# Tuning a minibinder against a possible GatB/Yqey domain

The target, a possible GatB/Yqey domain from Prochlorococcus: MRMLLGATTAMALLITSAAAANEINLQIKNASKQLAVSIRAFATGTSAASECLVKSGQLSERIAKETLPLSLLEVGISPEVLDNPQVIKAASILSPTLNSDCTSTKMSIEAINRLIKDEL

The starting design, an 87-residue minibinder: LEPLRKAVRESKDPKDRAEKERWIHAFVNLVAGALETFARNALAVLNLIQERRRQQGLPPVEVDLDTDDPHLYFRRIMEGLRRILAQ

The two are predicted to dock like this:
Amino acid sequence: MRMLLGATTAMALLITSAAAANEINLQIKNASKQLAVSIRAFATGTSAASECLVKSGQLSERIAKETLPLSLLEVGISPEVLDNPQVIKAASILSPTLNSDCTSTKMSIEAINRLIKDEL
Amino acid sequence: LEPLRKAVRESKDPKDRAEKERWIHAFVNLVAGALETFARNALAVLNLIQERRRQQGLPPVEVDLDTDDPHLYFRRIMEGLRRILAQ
Repeated sequence: MRMLLGATTAMALLITSAAAANEINLQIKNASKQLAVSIRAFATGTSAASECLVKSGQLSERIAKETLPLSLLEVGISPEVLDNPQVIKAASILSPTLNSDCTSTKMSIEAINRLIKDEL
Repeated sequence: LEPLRKAVRESKDPKDRAEKERWIHAFVNLVAGALETFARNALAVLNLIQERRRQQGLPPVEVDLDTDDPHLYFRRIMEGLRRILAQ
């Protein structure tokens, strides 16, 4: 025979409040992980465009070094993300897939999503 | 784009100016979708943190998002998040 006679209103409120606090903290954790991935994806795109322009002779390395950090600062991202090995690798994969003026990728949407999932 | 456009305007060498303009063009076109996703995710984190503060009885962190410049809008979201996390 189960002897649970019920919780007091105060006990029920404490359990409900703790569950609500855990839920918002989990939501913040998950949203923060998605934000971090999107930051790395944005940095990958900007770095890949820079690499594409440099390798095709359309941009000097000196100007690339000057402008690339500014592109991140424009949107409030620390340029330190450019040193992240995941970003460096992903940019090296993306860069050779870009068109001749480095404005778009030949990769399908599915391939882009796989790059993000696997490398970022 | 004002810091990048300022760098273009201040460049005295026409070749340097042309290179910076090609960079801006590639940047704007290649990353537009990633910028939208980034901005949406940043705003989601900010809104969740504001909701947690409301649940805790704390005042919201003030973030001035009144601009029609999308890059400044995103910068202000990120600056707001950094202020919250520094607390």

The site was mostly helical. The binder's long second helix lay across hydrophobic target residues, including I28, L35, F42 and L53, and reached a polar edge around Q58, S60 and R62. Its first helix met target L70 and E74, while its third sat beside target V75 and G76.

Each round made one swap in the working design, the best variant up to that point. The structures and binding effects described here are plausible, but all were computed rather than measured.

## Round 1: P3H

Binder P3, at the start of helix 1, rested against target E74. With histidine there, the design ranked better, and the swap was kept.

H3 still leaned on target E74 and added a backbone hydrogen bond to it, as did binder E2. Binder L4 also reached target T67 and S71. Proline has no backbone NH, so replacing it probably let the helix's first turn engage the glutamate more fully.

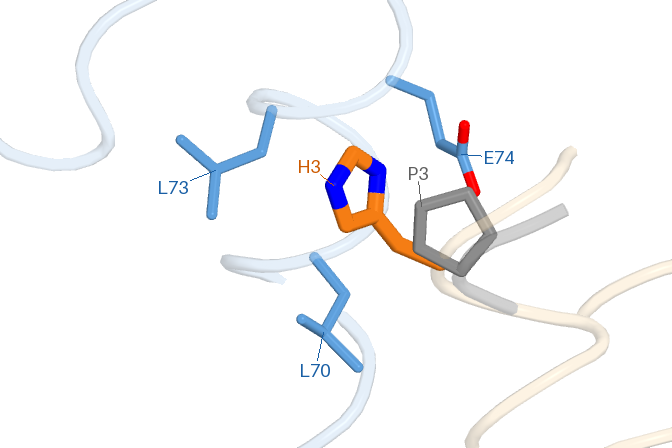
P3H beside target L70, L73 and E74, with the old side chain gray, the new one orange and target residues blue. Only one of the repeated predictions is pictured each time, with dashes for its possible hydrogen bonds; the text follows the consensus of the predictions, so the two can differ.

## Round 2: W23F

Binder W23 in helix 2 sat among target T46, A49, S50, L53, L59, T67 and L68, and hydrogen-bonded to target S71. Phenylalanine proved superior by the score and joined the working design.

F23 gave up the hydrogen bond and the contacts with target T46 and A49, but held the rest. The smaller, nonpolar ring may have fitted this leucine-lined pocket more comfortably.

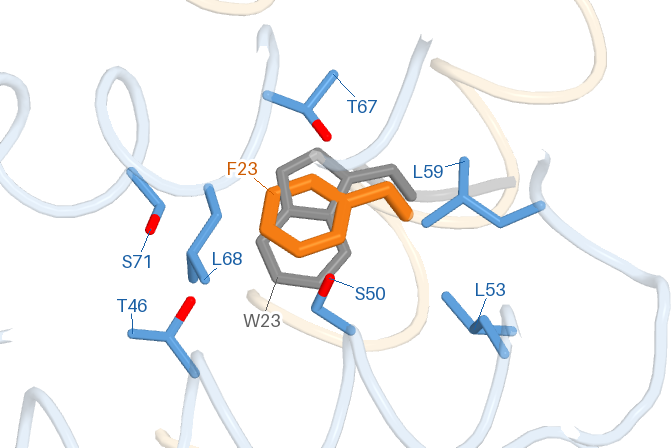
W23F among target T46, S50, L53, L59, T67, L68 and S71.

## Round 3: L4K

In helix 1, binder L4 lay against target T67, L70, S71 and E74, with a backbone hydrogen bond to the last. The lysine variant ranked worse, so leucine stayed.

K4 found no lasting contact with the target, and neighboring H3 lost its packing against target L70 and L73 and its hydrogen bond to E74. A charge in place of the hydrophobic anchor likely unseated this end of the helix.

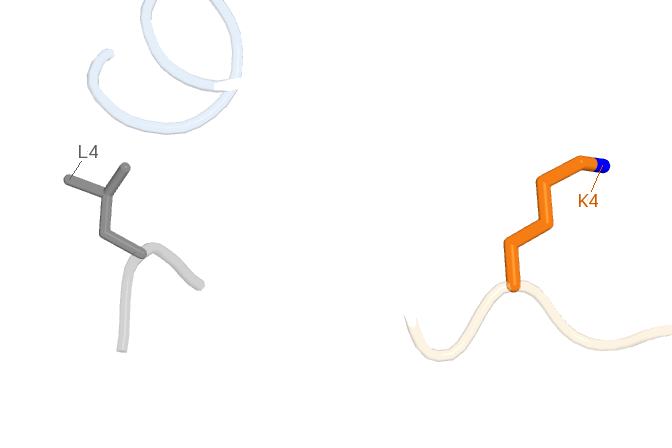
L4K, with the old binder overlaid on the new pose and no target residue near enough to draw.

## Round 4: D16S

Binder D16 in helix 2 formed a salt bridge with target R62 and touched target I63. Serine left the ranking about the same and was not adopted.

S16 lost the salt bridge and only grazed target I63. Ion pairs at an interface's edge compete with water, which may be why this one counted for little.

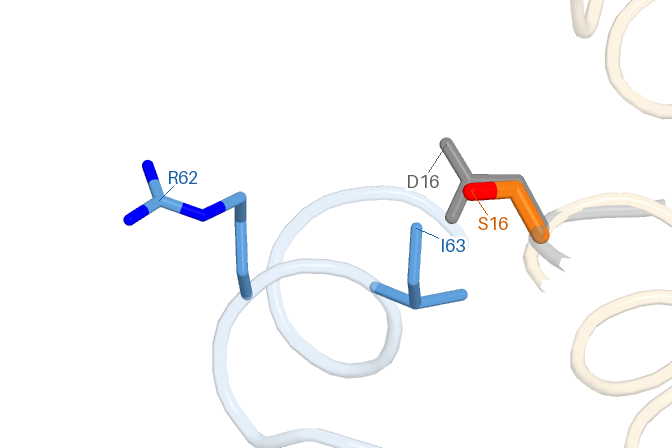
D16S next to target R62 and I63.

## Round 5: R22Q

Further along helix 2, binder R22 lay against target Q58 and hydrogen-bonded to its backbone. The glutamine version came out roughly level, and the working design kept arginine.

Q22 merely brushed target L53 and Q58. The longer side chain's hydrogen bond was apparently dispensable.

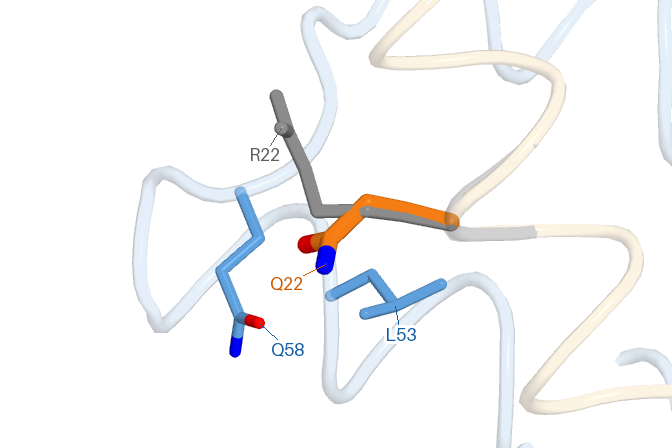
R22Q near target L53 and Q58.

## Round 6: D16N

Binder D16, paired with target R62 and touching I63, was next changed to asparagine. The ranking hardly moved, so aspartate remained.

N16 kept the contact with target I63 and replaced the salt bridge to R62 with a hydrogen bond. Together with the serine result, this suggested that the position did not need a negative charge.

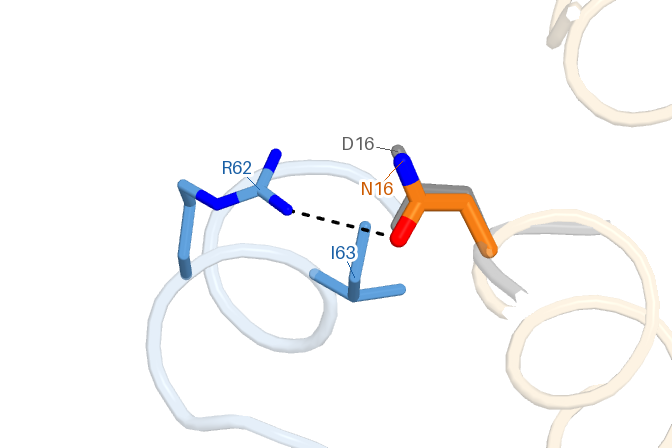
D16N alongside target R62 and I63.

## Round 7: F27Q

Binder F27 in helix 2 packed against target F42, T46 and S71. Glutamine was neither superior nor inferior by the score and was set aside.

The new side chain touched only target T46. Meanwhile, binder V31 gained target G45 and T46, binder A34 gained target F42, and binder F38 lost target S38, A41 and F42. Repacking along the helix may have offset the missing ring.

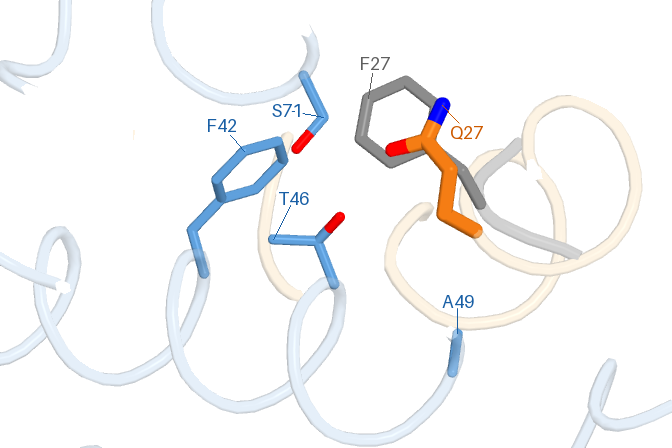
F27Q with target F42, T46, A49 and S71.

## Round 8: N29R

Binder N29 in helix 2 touched T103 in a target loop. Swapping it for arginine made no clear difference, and asparagine stayed.

R29 touched the same threonine and found no new partner, so its extra length and charge seemed to go unused.

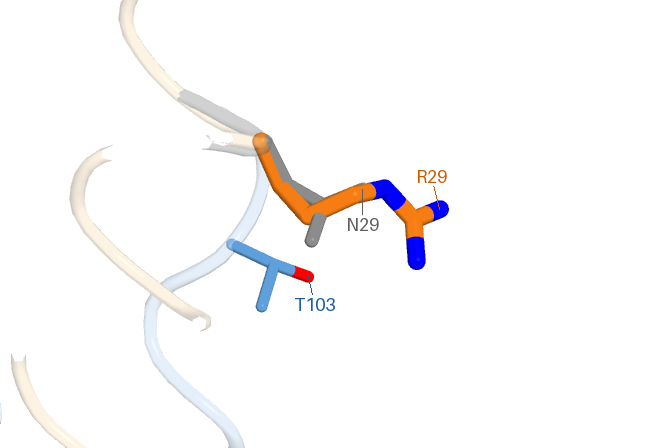
N29R beside target T103.

## Round 9: A26H

The small binder residue A26 in helix 2 nestled against target L53 and C102. Histidine ranked worse and was dropped.

H26 kept both contacts and added a hydrogen bond to the backbone of target D101. However, binder L4 lost target S71, binder E19 lost its packing against target L59, and binder F23 lost target S50. The bulkier ring probably propped the surfaces apart, costing more than the new bond returned.

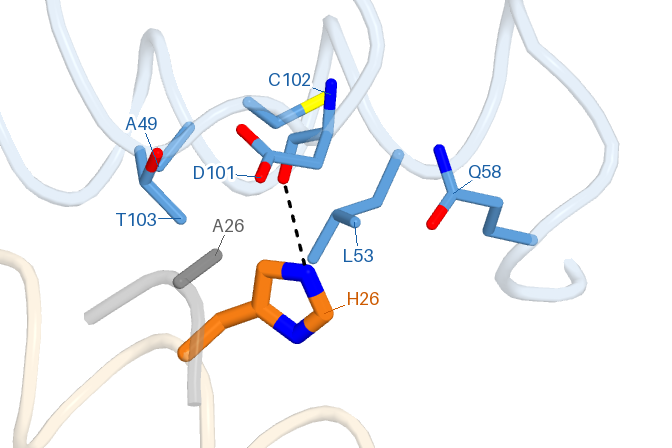
A26H amid target A49, L53, Q58, D101, C102 and T103.

## Round 10: A26L

The same binder alanine, against target L53 and C102, was then swapped for leucine. This variant was inferior by the score, leaving A26 in place.

L26 touched target L53 and T103, while binder F23 came away from target S50 and L53, and binder E19 from target L59. Since a polar ring and a greasy branch both disturbed these neighbors, size was the likely problem.

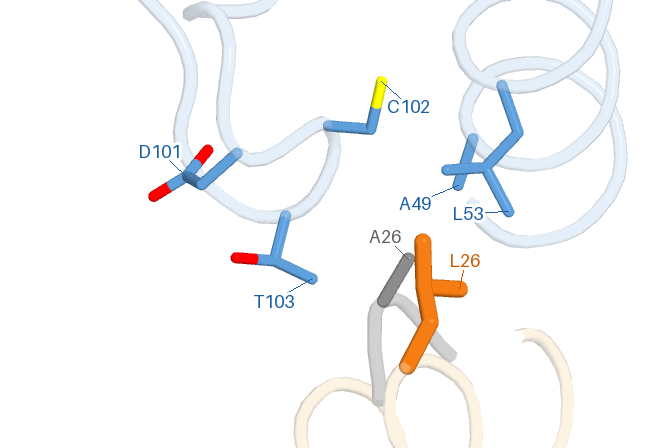
A26L amid target A49, L53, D101, C102 and T103.

## Round 11: E19S

Binder E19 in helix 2 lay across target L59 and I63 and hydrogen-bonded to the backbone and side chain of target S60. With serine, the design ranked much as before, and glutamate was retained.

S19 lost those hydrogen bonds and made only glancing contact with target Q58, L59 and I63. The bonds had perhaps gained little over the ones that water could supply.

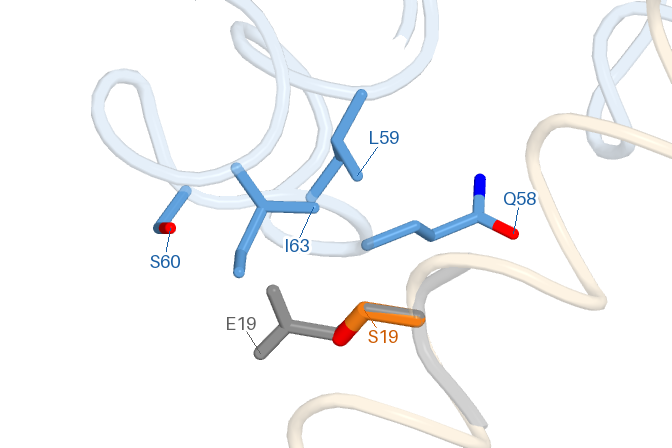
E19S near target Q58, L59, S60 and I63.

## Round 12: L81I

Binder L81 in helix 3 had only a faint contact with target L35. Its isomer isoleucine ranked better and was carried forward.

I81 was similarly marginal to the interface. Elsewhere, target I24 traded a contact with binder L48 for one with binder Q55. These small changes did not explain the gain, though altered packing within the binder was one possibility.

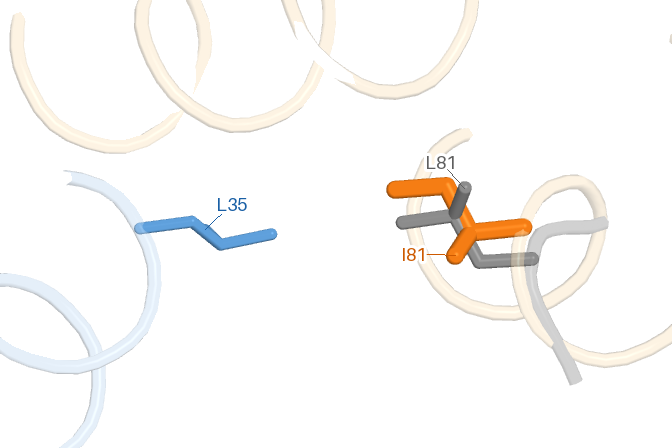
L81I with target L35.

## Round 13: H3P

Binder H3 in helix 1 now touched target L70, L73 and E74, and its backbone hydrogen-bonded to that glutamate. Returning to proline gave an inferior design by the score, so histidine stayed.

P3 still touched target L73 and E74, but the backbone hydrogen bonds from binder positions 2 and 3 disappeared. This mirrored round 1 and supported the idea that a free backbone NH mattered here.

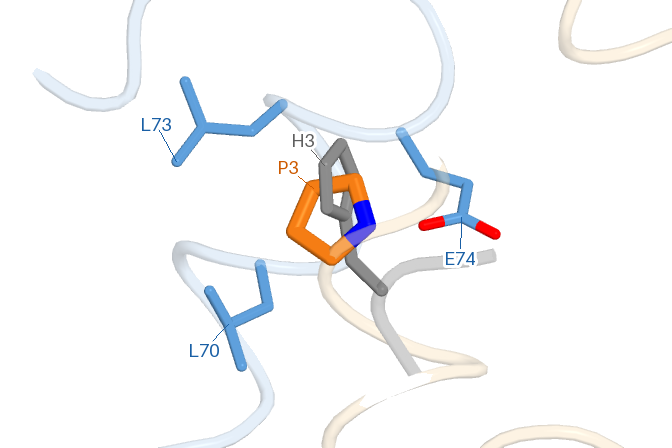
H3P beside target L70, L73 and E74.

## Round 14: D16S

Serine was tried again at binder D16, the partner of target R62 and I63, now in a design carrying I81. The result was a near tie, and the working design did not change.

S16 only skimmed the two target residues. Once more, the salt bridge appeared to contribute little.

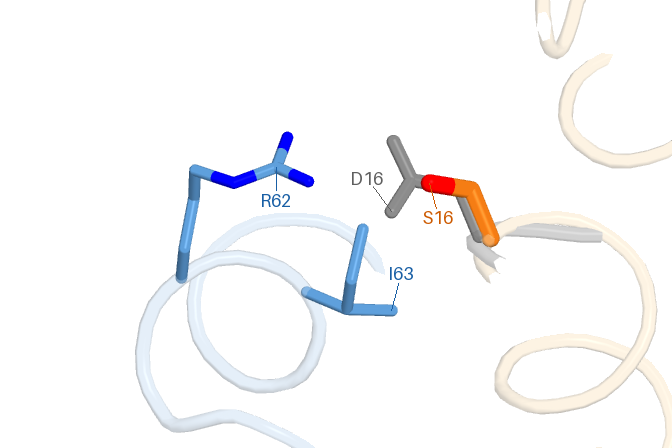
D16S with target R62 and I63.

## Round 15: E19Q

Binder E19, hydrogen-bonded to target S60 and resting on L59 and I63, was swapped for glutamine. The two designs ranked about equally, so glutamate remained.

Q19 reproduced all of those contacts. A neutral amide can hydrogen-bond much as a carboxylate does, although the earlier serine result suggested that even these bonds were optional.

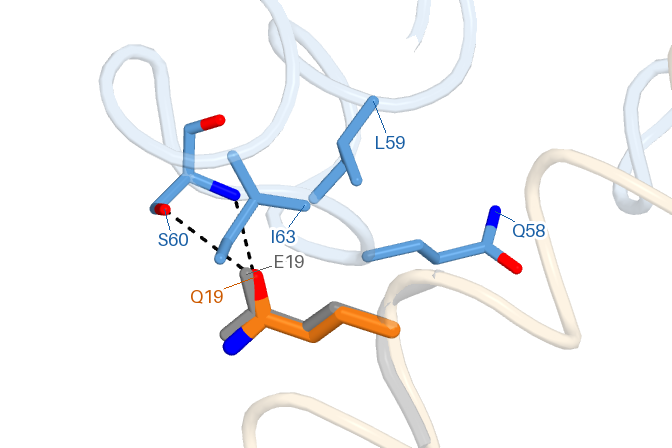
E19Q near target Q58, L59, S60 and I63.

## Round 16: F74A

In helix 3, binder F74 pressed against target V75 and I77. Trimming it to alanine made the design superior by the score, and the swap was kept.

A74 scarcely reached target V75. On helix 2, binder V31 gained target G45 and T46, binder A34 gained target F42, and binder F38 left target S38, A41 and F42. Removing the ring may have relieved crowding. Yet the same shift accompanied F27Q without any gain, so those contacts alone did not account for the result.

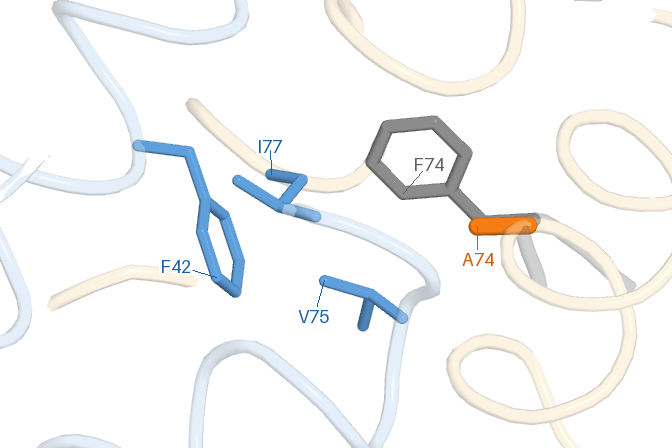
F74A with target F42, V75 and I77.

## Round 17: A42L

Binder A42 in helix 2 touched target L35. Leucine left the ranking essentially unchanged and was not taken up.

L42 met the same target residue and no others, while binder R75 lost contact with target G76. There seemed to be room for a larger side chain, but little for it to gain.

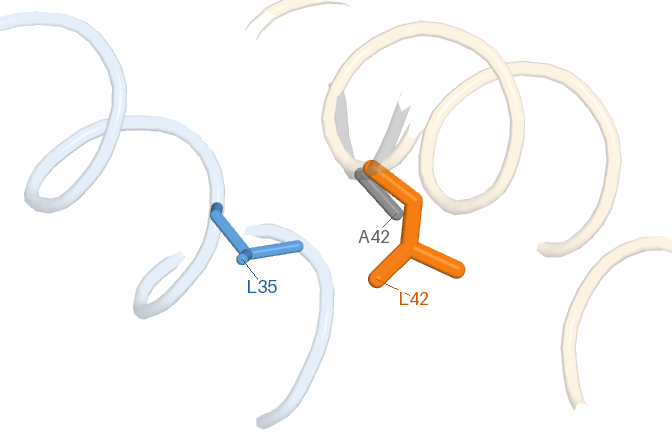
A42L against target L35.

## The final design

The best design came from round 16 and carried P3H, W23F, F74A and L81I. It ranked far better than the start, and its interface was predicted with confidence.

Its sequence: LEHLRKAVRESKDPKDRAEKERFIHAFVNLVAGALETFARNALAVLNLIQERRRQQGLPPVEVDLDTDDPHLYARRIMEGIRRILAQ

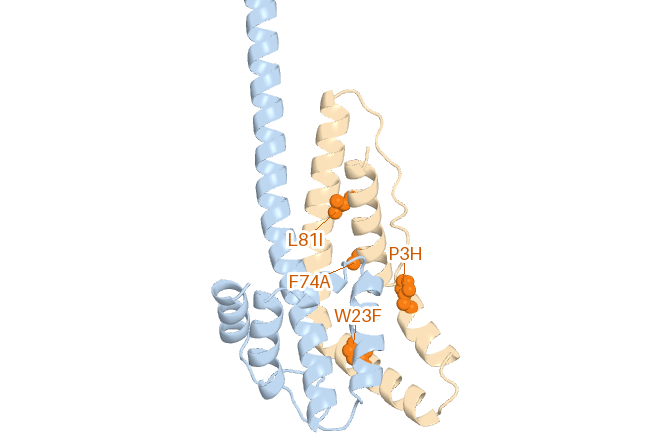
The final complex, with the target pale blue, the binder pale orange and side chains that differ from the start as orange spheres.

## What this target wants from a binder

The predictions favored a first helix that offered free backbone NH groups to target E74, with histidine rather than proline at binder position 3 and a hydrophobic leucine at 4. On helix 2, they favored phenylalanine over tryptophan at 23, in the pocket lined by target L53, L59 and L68, and a small alanine at 26. Binder L30, V31, F38, V45 and L48 extended the modelled hydrophobic face, though none was varied. Helix 3 did better with alanine at 74 and isoleucine at 81, for less certain reasons.

The polar binder positions 16, 19, 22 and 29 tolerated every single swap tried, as did 27 and 42. The choices to avoid were proline at 3, lysine at 4 and bulk at 26, each of which cost neighboring residues contacts and worsened predicted binding.